The target is a phage tail assembly protein from Betaproteobacteria, or possibly one domain of it.

Target sequence: MNQAATETITLDTPIVRGDQAIAEVTLRKPTAGELRGVSLTDLLQMNVDALSTVLPRVTTPTLTKHDIGTMDPADLVQLGGVFAGFLLPKGTLPDASRAE

The site is mostly helical, with a hydrophobic stretch (Leu44, Met46, Val77, Ala84, Leu88) and two acidic loop residues, Asp12 and Asp72. An 89-residue minibinder lay against it through two helices and a loop.

Starting binder: SSSADKLIKGLENYLEVIERAYERLAKEAKNGDDEKEEIKEFLEGTKSNLSELFEEVMKKKSFDEKSKKKIEKVFEKAMDVLQELEEKQ

The two are predicted to dock like this:
Amino acid sequence: MNQAATETITLDTPIVRGDQAIAEVTLRKPTAGELRGVSLTDLLQMNVDALSTVLPRVTTPTLTKHDIGTMDPADLVQLGGVFAGFLLPKGTLPDASRAE
Amino acid sequence: SSSADKLIKGLENYLEVIERAYERLAKEAKNGDDEKEEIKEFLEGTKSNLSELFEEVMKKKSFDEKSKKKIEKVFEKAMDVLQELEEKQ
């Protein structure tokens, strides 16, 4: 019904930093300013370079560009899918949201 | 099963977003040829990125046969949807 402002994802392959491991990542909906410098088209195409630029801005704990470029691709698909859902919520489609 | 379910959900969310993006671009494309070319580039790039990502996922993860069939089916549906959208251009 209402889209959540955040979503927490458990990684299948935790991201290791020294002696610590990141096993859960929380994404939040980006602001317009947080999309600066990144093509919306590239984000919608799941372009890894574009995701590596934006995901650090909206993840907790903060993922680095290196983390995103080296993480398990299945986990990246999960993160990318959730992030893409924030960009085009169902309520922004013409006629579809009004028909409901 | 958990890993496969998460992947499938991500792909399904992504496909839904792509379909919504296409519908918006297609409405604008009725206004000119330049916009139709942008849609073709969008669809072609999306197919390329998904194909590469699918190959990386399947090389790196071992899934049981039931999960593998489900993942392949969702990926095939995504490619079929993209192909159908491309043919409408």
């Amino acid at each position: 019904m209402n889209q959540a402002a955040t979503e927490t994802i458990t990684l299948d392959t935790p991201i290791v930093r020294g002696d610590q491991a990141i096993a859960e990542v929380t994404l939040r909906k980006p602001t317009a300013g947080e999309l600066r410098g990144v093509s919306l088209t590239d984000l919608l195409q799941m372009n890894v370079d574009a995701l590596s630029t934006v995901l650090p801005r909206v993840t907790t704990p903060t993922l680095t560009k290196h983390d995103i470029g080296t993480m398990d691709p299945a986990d990246l698909v999960q993160l990318g899918g959730v992030f893409a859902g924030f960009l085009l919520p169902k309520g922004t489609l013409p006629d579809a949201s009004r028909a409901e | 099963s958990s890993s496969a379910d998460k992947l499938i959900k991500g792909l399904e969310n992504y496909l839904e977003v792509i379909e919504r993006a296409y519908e918006r671009l297609a409405k604008e494309a009725k206004n000119g040829d330049d916009e139709k070319e942008e849609i073709k580039e969008f669809l072609e790039g999306t197919k390329s990125n998904l194909s590469e990502l699918f190959e990386e996922v399947m090389k790196k993860k071992s899934f049981d046969e039931k999960s593998k069939k489900k993942i392949e089916k969702v990926f095939e549906k995504a490619m079929d949807v993209l192909q159908e959208l491309e043919e409408k251009q």

All structures and binding effects here are model predictions, not experimental findings. Each mutant was built from the best design so far and compared with it, and substitutions were carried forward only where stated. Substituted residues are always the binder's, and the residues they touch are the target's.

## Mutant 1

Phenylalanine went in place of Leu11, which rested on Val77, and leucine in place of Gly45, which grazed Gln45. Predicted binding dropped. No reliable pose emerged, and either larger side chain may have crowded the fit.

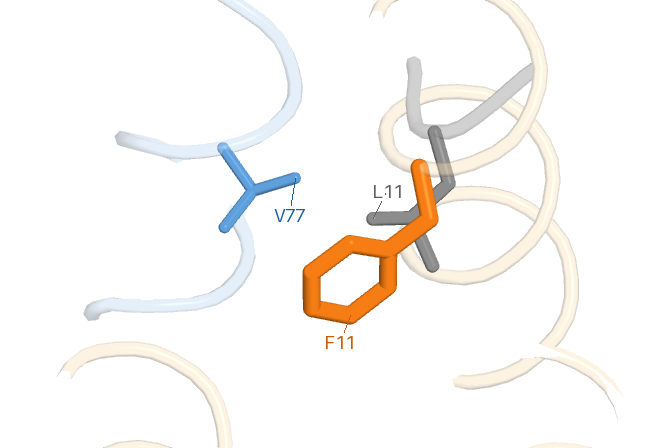
Phenylalanine in place of Leu11 near Val77, with the old side chain gray, the new one orange and target residues blue. These views use one predicted model apiece and draw its polar contacts as dashes; a bond that most other predictions lack is treated as absent in the text.

## Mutant 2

Leu11, against Val77, became glutamate alone. With this substitution, the modelled binder gripped the target far worse. Its placement was uncertain, but a charge probably suits this hydrophobic spot poorly.

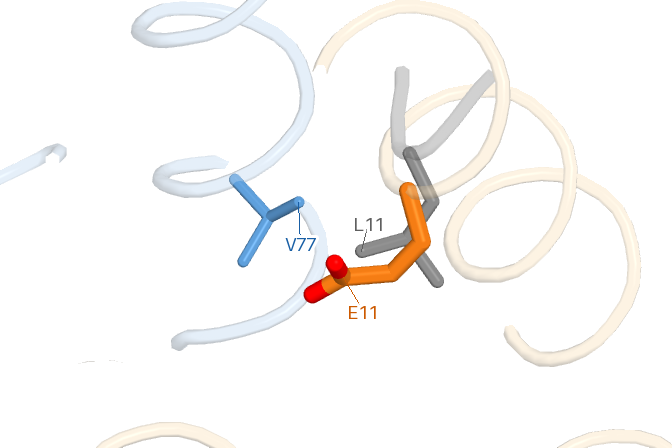
Glutamate in place of Leu11, near Val77.

## Mutant 3

Alanine went in place of Gly10, which lightly brushed Val77, Gln78 and Gly81. This made a tighter binder in the prediction and was kept. The new methyl group settled against Gln78, probably filling a small gap while steadying the helix.

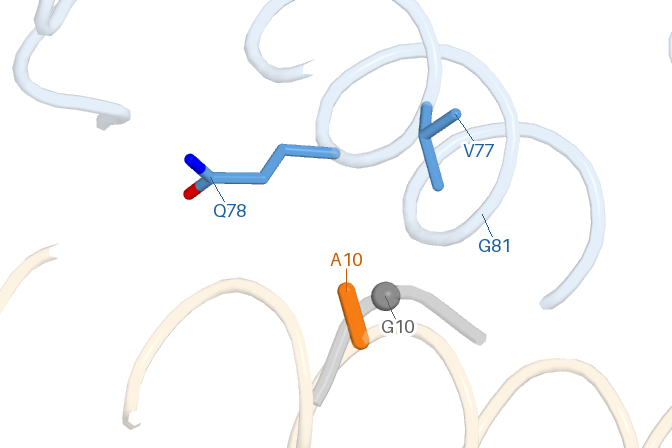
Alanine in place of Gly10, with Val77, Gln78 and Gly81.

## Mutant 4

Asparagine replaced Leu11, now only grazing Val77, and isoleucine replaced Ala21, which skimmed Leu44 and Leu88. Tryptophan replaced Phe42, which lay against Leu44 and Gln45, and methionine replaced Lys61, salt-bridged to Asp72. Computed binding fell sharply. With four changes and no dependable pose, the cause could not be singled out.

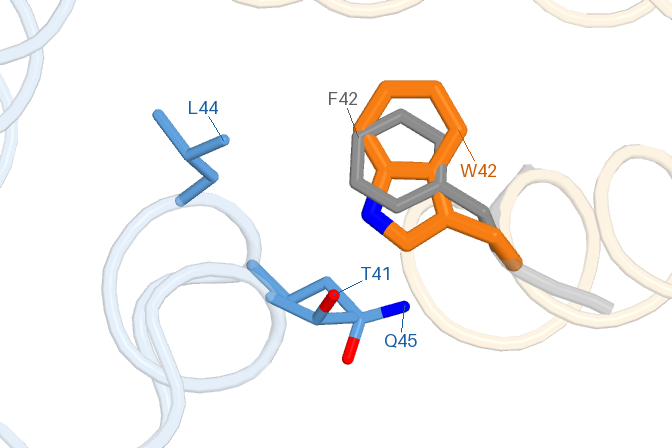
Tryptophan in place of Phe42, laid onto the earlier pose beside Thr41, Leu44 and Gln45.

## Mutant 5

Isoleucine went in place of Tyr14, which hydrogen-bonded to the Leu44 backbone and touched Leu44, Met46, Gly81 and Ala84. The predicted grip was about the same, and tyrosine stayed. Isoleucine retained only Met46 and Gly81, while the binder's Lys61 gained contact with Ala74. Hydrophobic bulk may matter more here than the hydrogen bond.

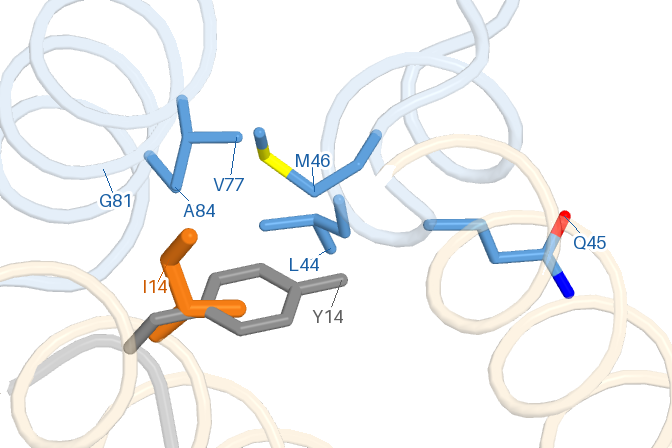
Isoleucine in place of Tyr14, with Leu44, Met46, Gly81 and Ala84.

## Mutant 6

Valine replaced Arg20, which hydrogen-bonded to the Leu88 backbone and leaned on Lys90. The binder was predicted to be looser. Valine touched Leu88 but cannot donate a side-chain hydrogen bond, which likely explains the loss.

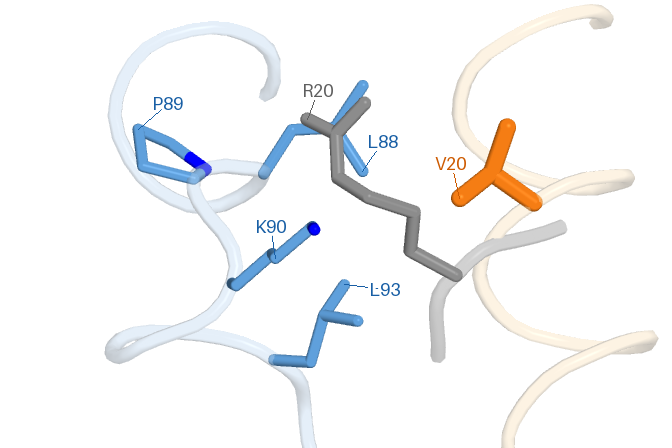
Valine in place of Arg20, with Leu88 and Lys90.

## Mutant 7

Tyrosine replaced Leu11, beside Val77, and arginine replaced Tyr14, among Leu44, Met46, Gly81 and Ala84. Modelled binding dropped steeply, leaving no trustworthy pose. Either bulk at 11 or charge at 14 could have disturbed the hydrophobic contact.

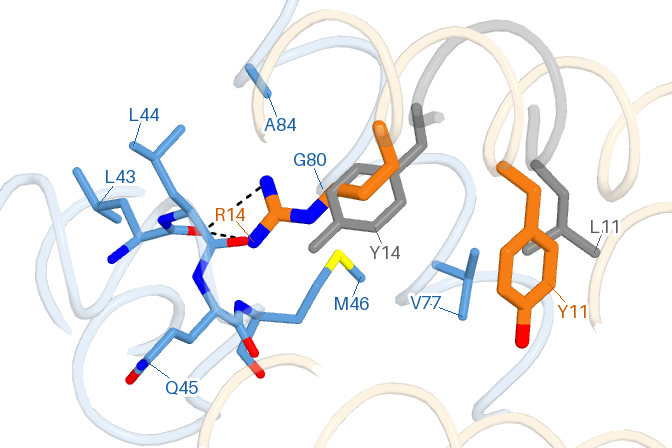
Tyrosine in place of Leu11 and arginine in place of Tyr14, with Leu44, Met46 and Val77.

## Mutant 8

Alanine went in place of Val17, which sat against Ala84 and Gly85. The computed grip was far worse. Alanine reached only Ala84, and the binder's Arg20 lost its hydrogen bond to Leu88. A branched side chain probably fills the space over these small residues and supports neighbouring contacts.

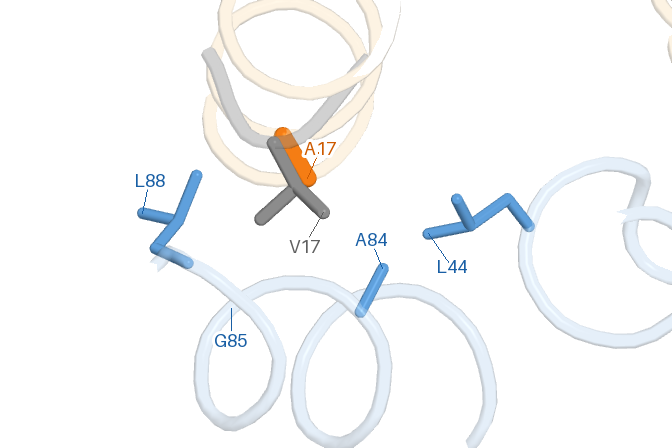
Alanine in place of Val17, with Ala84, Gly85 and Leu88.

## Mutant 9

Glutamine replaced Arg20, bonded to the Leu88 backbone, and leucine replaced Ala21, which skimmed Leu44 and Leu88. Together they gave a looser binder in the model. Leucine nestled against both target leucines, but glutamine only brushed Leu88, Leu93 and Pro94. As with valine, losing arginine's hydrogen bond is a plausible cause.

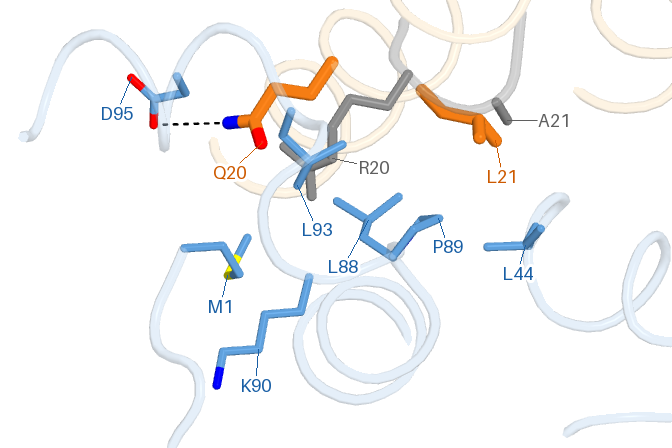
Glutamine in place of Arg20 and leucine in place of Ala21, with Leu44, Leu88 and Leu93.

## Mutant 10

Histidine replaced Ser3, hydrogen-bonded to Asp12, and leucine replaced Ala10, against Gln78. Predicted binding fell a long way, and the pose was unresolved. Leucine may have overfilled a space that suited alanine, though histidine could share the blame.

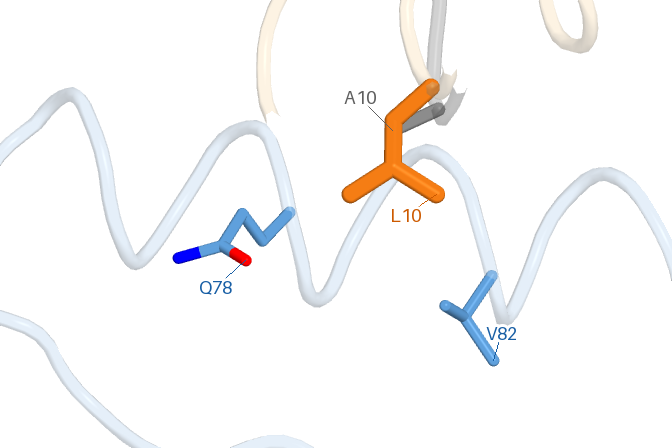
Leucine in place of Ala10, with Gln78 and Val82.

## Mutant 11

Alanine replaced both Ser3, bonded to Asp12, and Val17, against Ala84 and Gly85. Glutamine replaced Leu11 and tryptophan replaced Lys60, which grazed Val77 and Pro73 respectively. The modelled grip was much worse, with no clear placement. Alanine at 17 had been costly alone and might account for this.

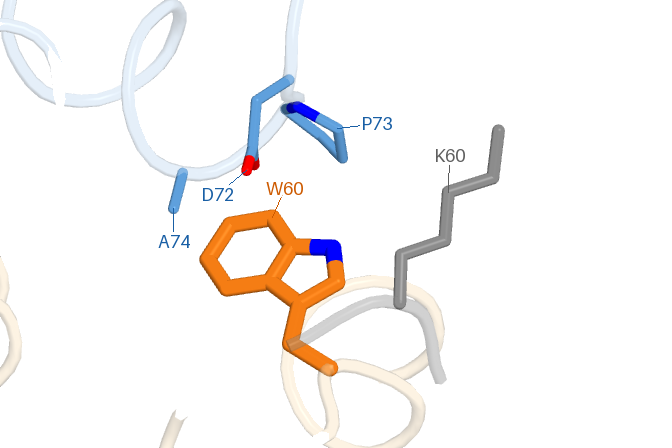
Tryptophan in place of Lys60, laid onto the earlier pose beside Asp72, Pro73 and Ala74.

## Mutant 12

Serine replaced Leu53, which covered Met46 and Val77, and tyrosine replaced Lys61, paired with Asp72. The binder was expected to be far looser. No convincing pose formed, perhaps because hydrophobic cover and a positive charge were removed together.

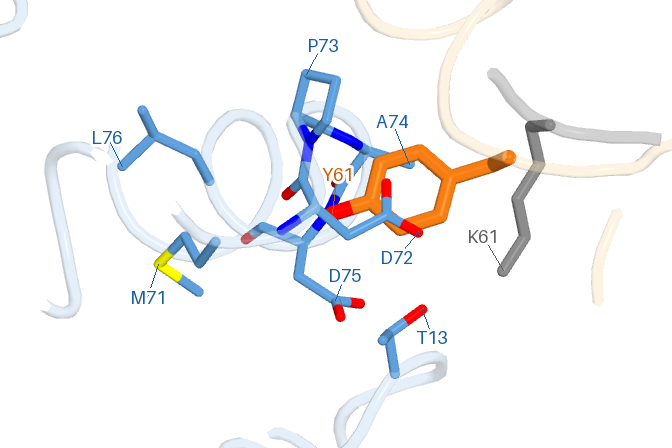
Tyrosine in place of Lys61, laid onto the earlier pose beside Asp72 and Ala74.

## Mutant 13

Histidine replaced Tyr14, which reached Leu44 and Met46, and glycine replaced Val17, against Ala84 and Gly85. Computed binding dropped heavily, without a reliable pose. Glycine offers even less than alanine at 17, so histidine's own effect remained unknown.

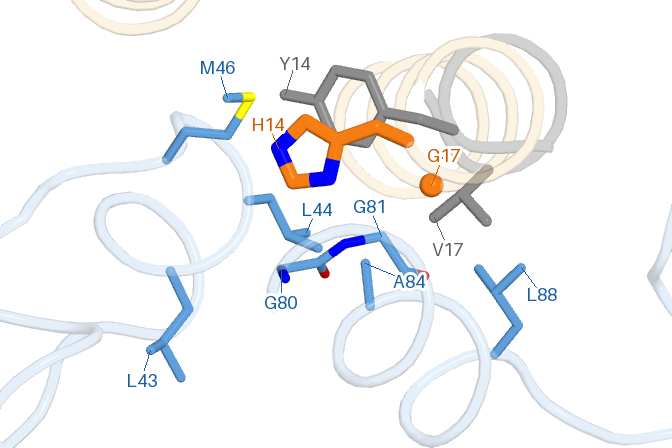
Histidine in place of Tyr14 and glycine in place of Val17, with Leu44, Met46 and Ala84.

## Mutant 14

Threonine replaced Val17, against Ala84 and Gly85, and alanine replaced Thr46, which brushed Gln45. The predicted grip was far worse. The pose was uncertain, so contacts could not explain why.

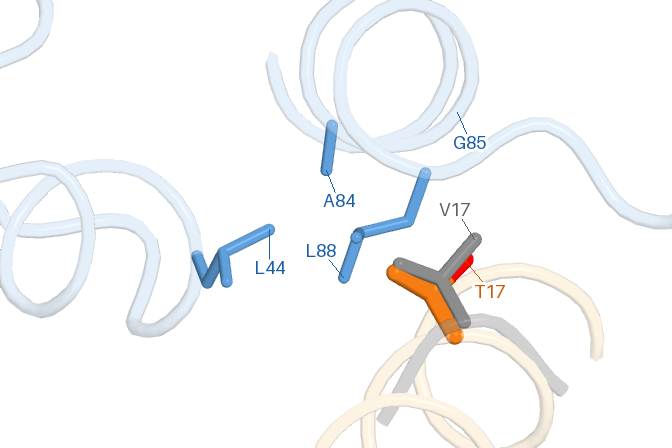
Threonine in place of Val17, with Ala84, Gly85 and Leu88.

## Mutant 15

Threonine again replaced Val17, over Ala84 and Gly85, now with asparagine in place of Glu37, which had no lasting target contact. The pair made a tighter binder in the prediction and was kept. Threonine touched Ala84 and Leu88, asparagine stayed clear of the target, and the binder's Lys61 reached Ala74. Threonine's valine-like branching probably fits here, which casts suspicion on the previous mutant's alanine at 46, although neither substitution was isolated.

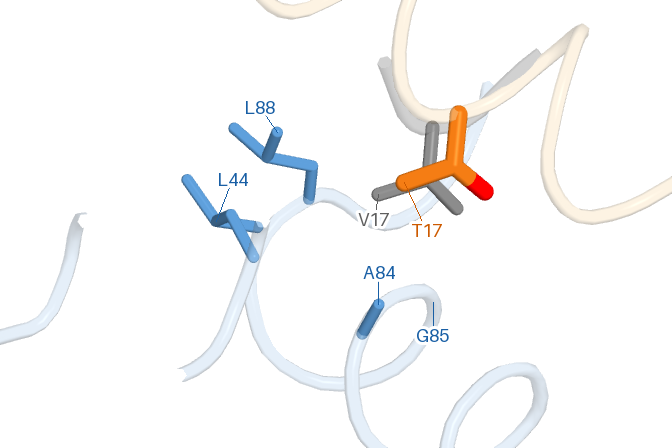
Threonine in place of Val17, with Leu44, Ala84 and Leu88.

## Mutant 16

Proline replaced Ser3, hydrogen-bonded to Asp12. Arginine replaced Lys6, which salt-bridged Asp12, bonded to the Thr10 backbone and touched Gln78. Glycine replaced Asn13 and lysine replaced Ser62, neither in steady contact. Predicted binding rose, and all four were kept.

Proline rested on Asp12, arginine preserved the salt bridge and Gln78 contact, and positions 13 and 62 still had no stable partner. The binder's Arg24 gained a hydrogen bond to the Pro89 backbone. Proline often suits a helix's first turn, but the credit could not be divided.

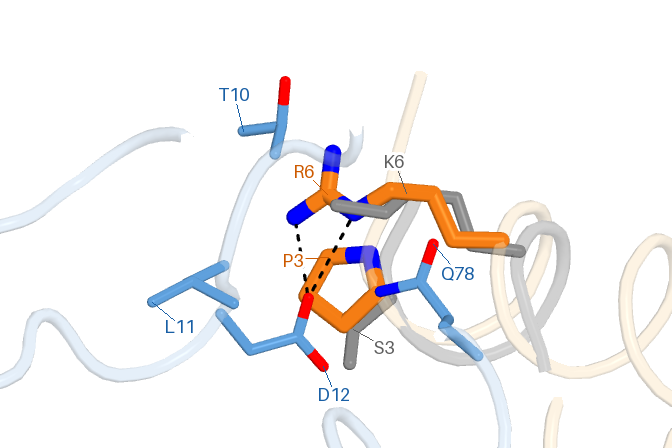
Proline in place of Ser3 and arginine in place of Lys6, with Thr10, Asp12 and Gln78.

## Mutant 17

Lysine replaced Arg24, which touched Leu88 and bonded to Pro89. Methionine replaced Lys61, which now salt-bridged both Asp12 and Asp72. The modelled grip was far worse. Lysine bonded to the Gly91 backbone instead, and methionine found no steady partner. The lost salt bridges probably outweighed new contacts from the binder's Leu7 to Ala74 and Leu11 to Val77, though the shift at 24 may have contributed.

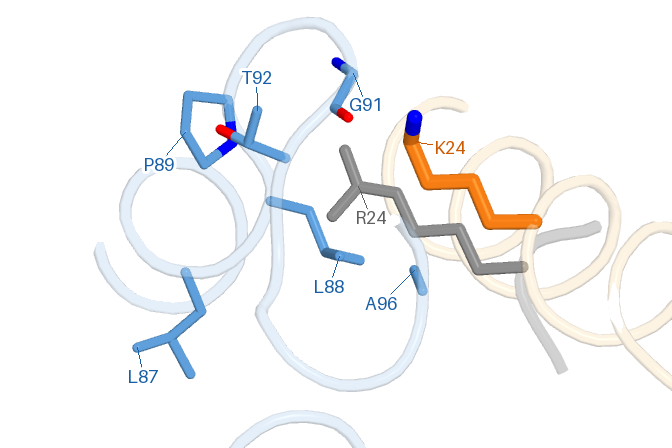
Lysine in place of Arg24, with Leu88, Pro89 and Gly91.

## Mutant 18

Arginine replaced Tyr14, against Leu44, Met46 and Ala84, and proline replaced Glu56, against Pro73. The computed binder was much looser and could not be placed reliably. Either a charge among hydrophobic residues or a proline interrupting the helix might be responsible.

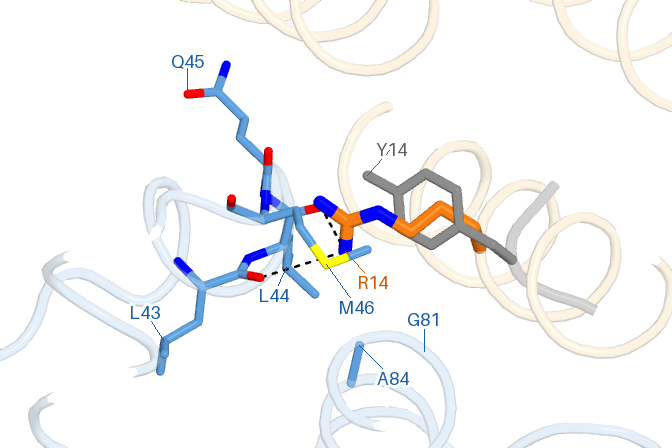
Arginine in place of Tyr14, with Leu44, Met46 and Ala84.

## Mutant 19

Alanine replaced Glu56, against Pro73, and tyrosine replaced Phe63, which had no consistent target contact. Predicted binding rose, and both were kept. Alanine still touched Pro73, while tyrosine grazed Asp12 and Ala74.

The binder's Lys62 now salt-bridged Asp12 and Asp72, and its Lys60 leaned on Asp72. Meanwhile Lys61 lost its bridge to Asp12, Arg24 its bond to Pro89, and Tyr14 its side-chain packing with Leu44. Removing a negative charge near the acidic patch may have helped, as may a repositioned loop.

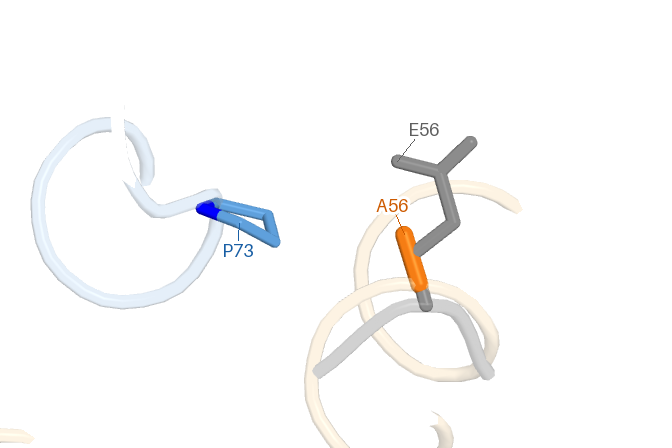
Alanine in place of Glu56, beside Pro73.

## What the target wants

Mutant 19 was the best design overall, predicted to bind far better than the start and with a confidently modelled interface. It carried Pro3, Arg6, Ala10, Gly13, Thr17, Asn37, Ala56, Lys62 and Tyr63.

Final binder: SSPADRLIKALEGYLETIERAYERLAKEAKNGDDEKNEIKEFLEGTKSNLSELFEAVMKKKKYDEKSKKKIEKVFEKAMDVLQELEEKQ

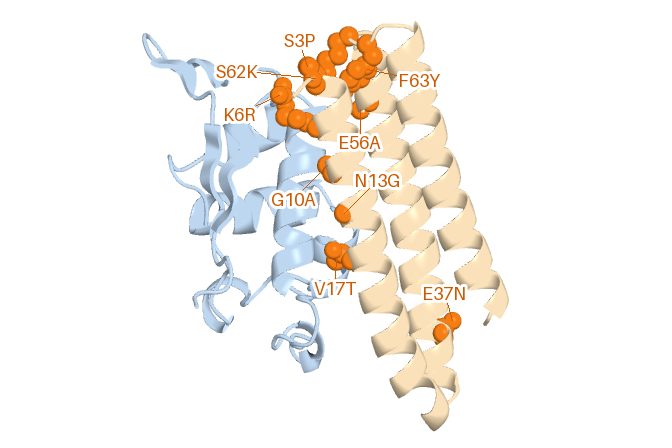
The final complex, with the target pale blue, the binder pale orange and side chains that differ from the start as orange spheres.

The predictions favor a hydrophobic centre with polar anchors around it. On the binder's first helix, that means alanine at 10 against Gln78, a sizeable hydrophobic residue such as tyrosine or isoleucine at 14 over Met46, and branched valine or threonine at 17 over Ala84. Arginine at 20 reaches the Leu88 backbone. The binder's Leu7, Phe42, Asn49 and Leu53 also held the interface around the target's Val77, Leu44, Gln45 and Met46, although none was tested alone.

At the acidic edge, the models favor positive side chains: at binder position 6 for Asp12, and at 61 or 62 for both aspartates. They argue against putting a charge in place of Leu11, shrinking position 17 or giving up Arg20. Less certainly, since these came only in combinations, they also discourage bulk at 10, charge at 14 and removing the loop lysine that pairs with the aspartates.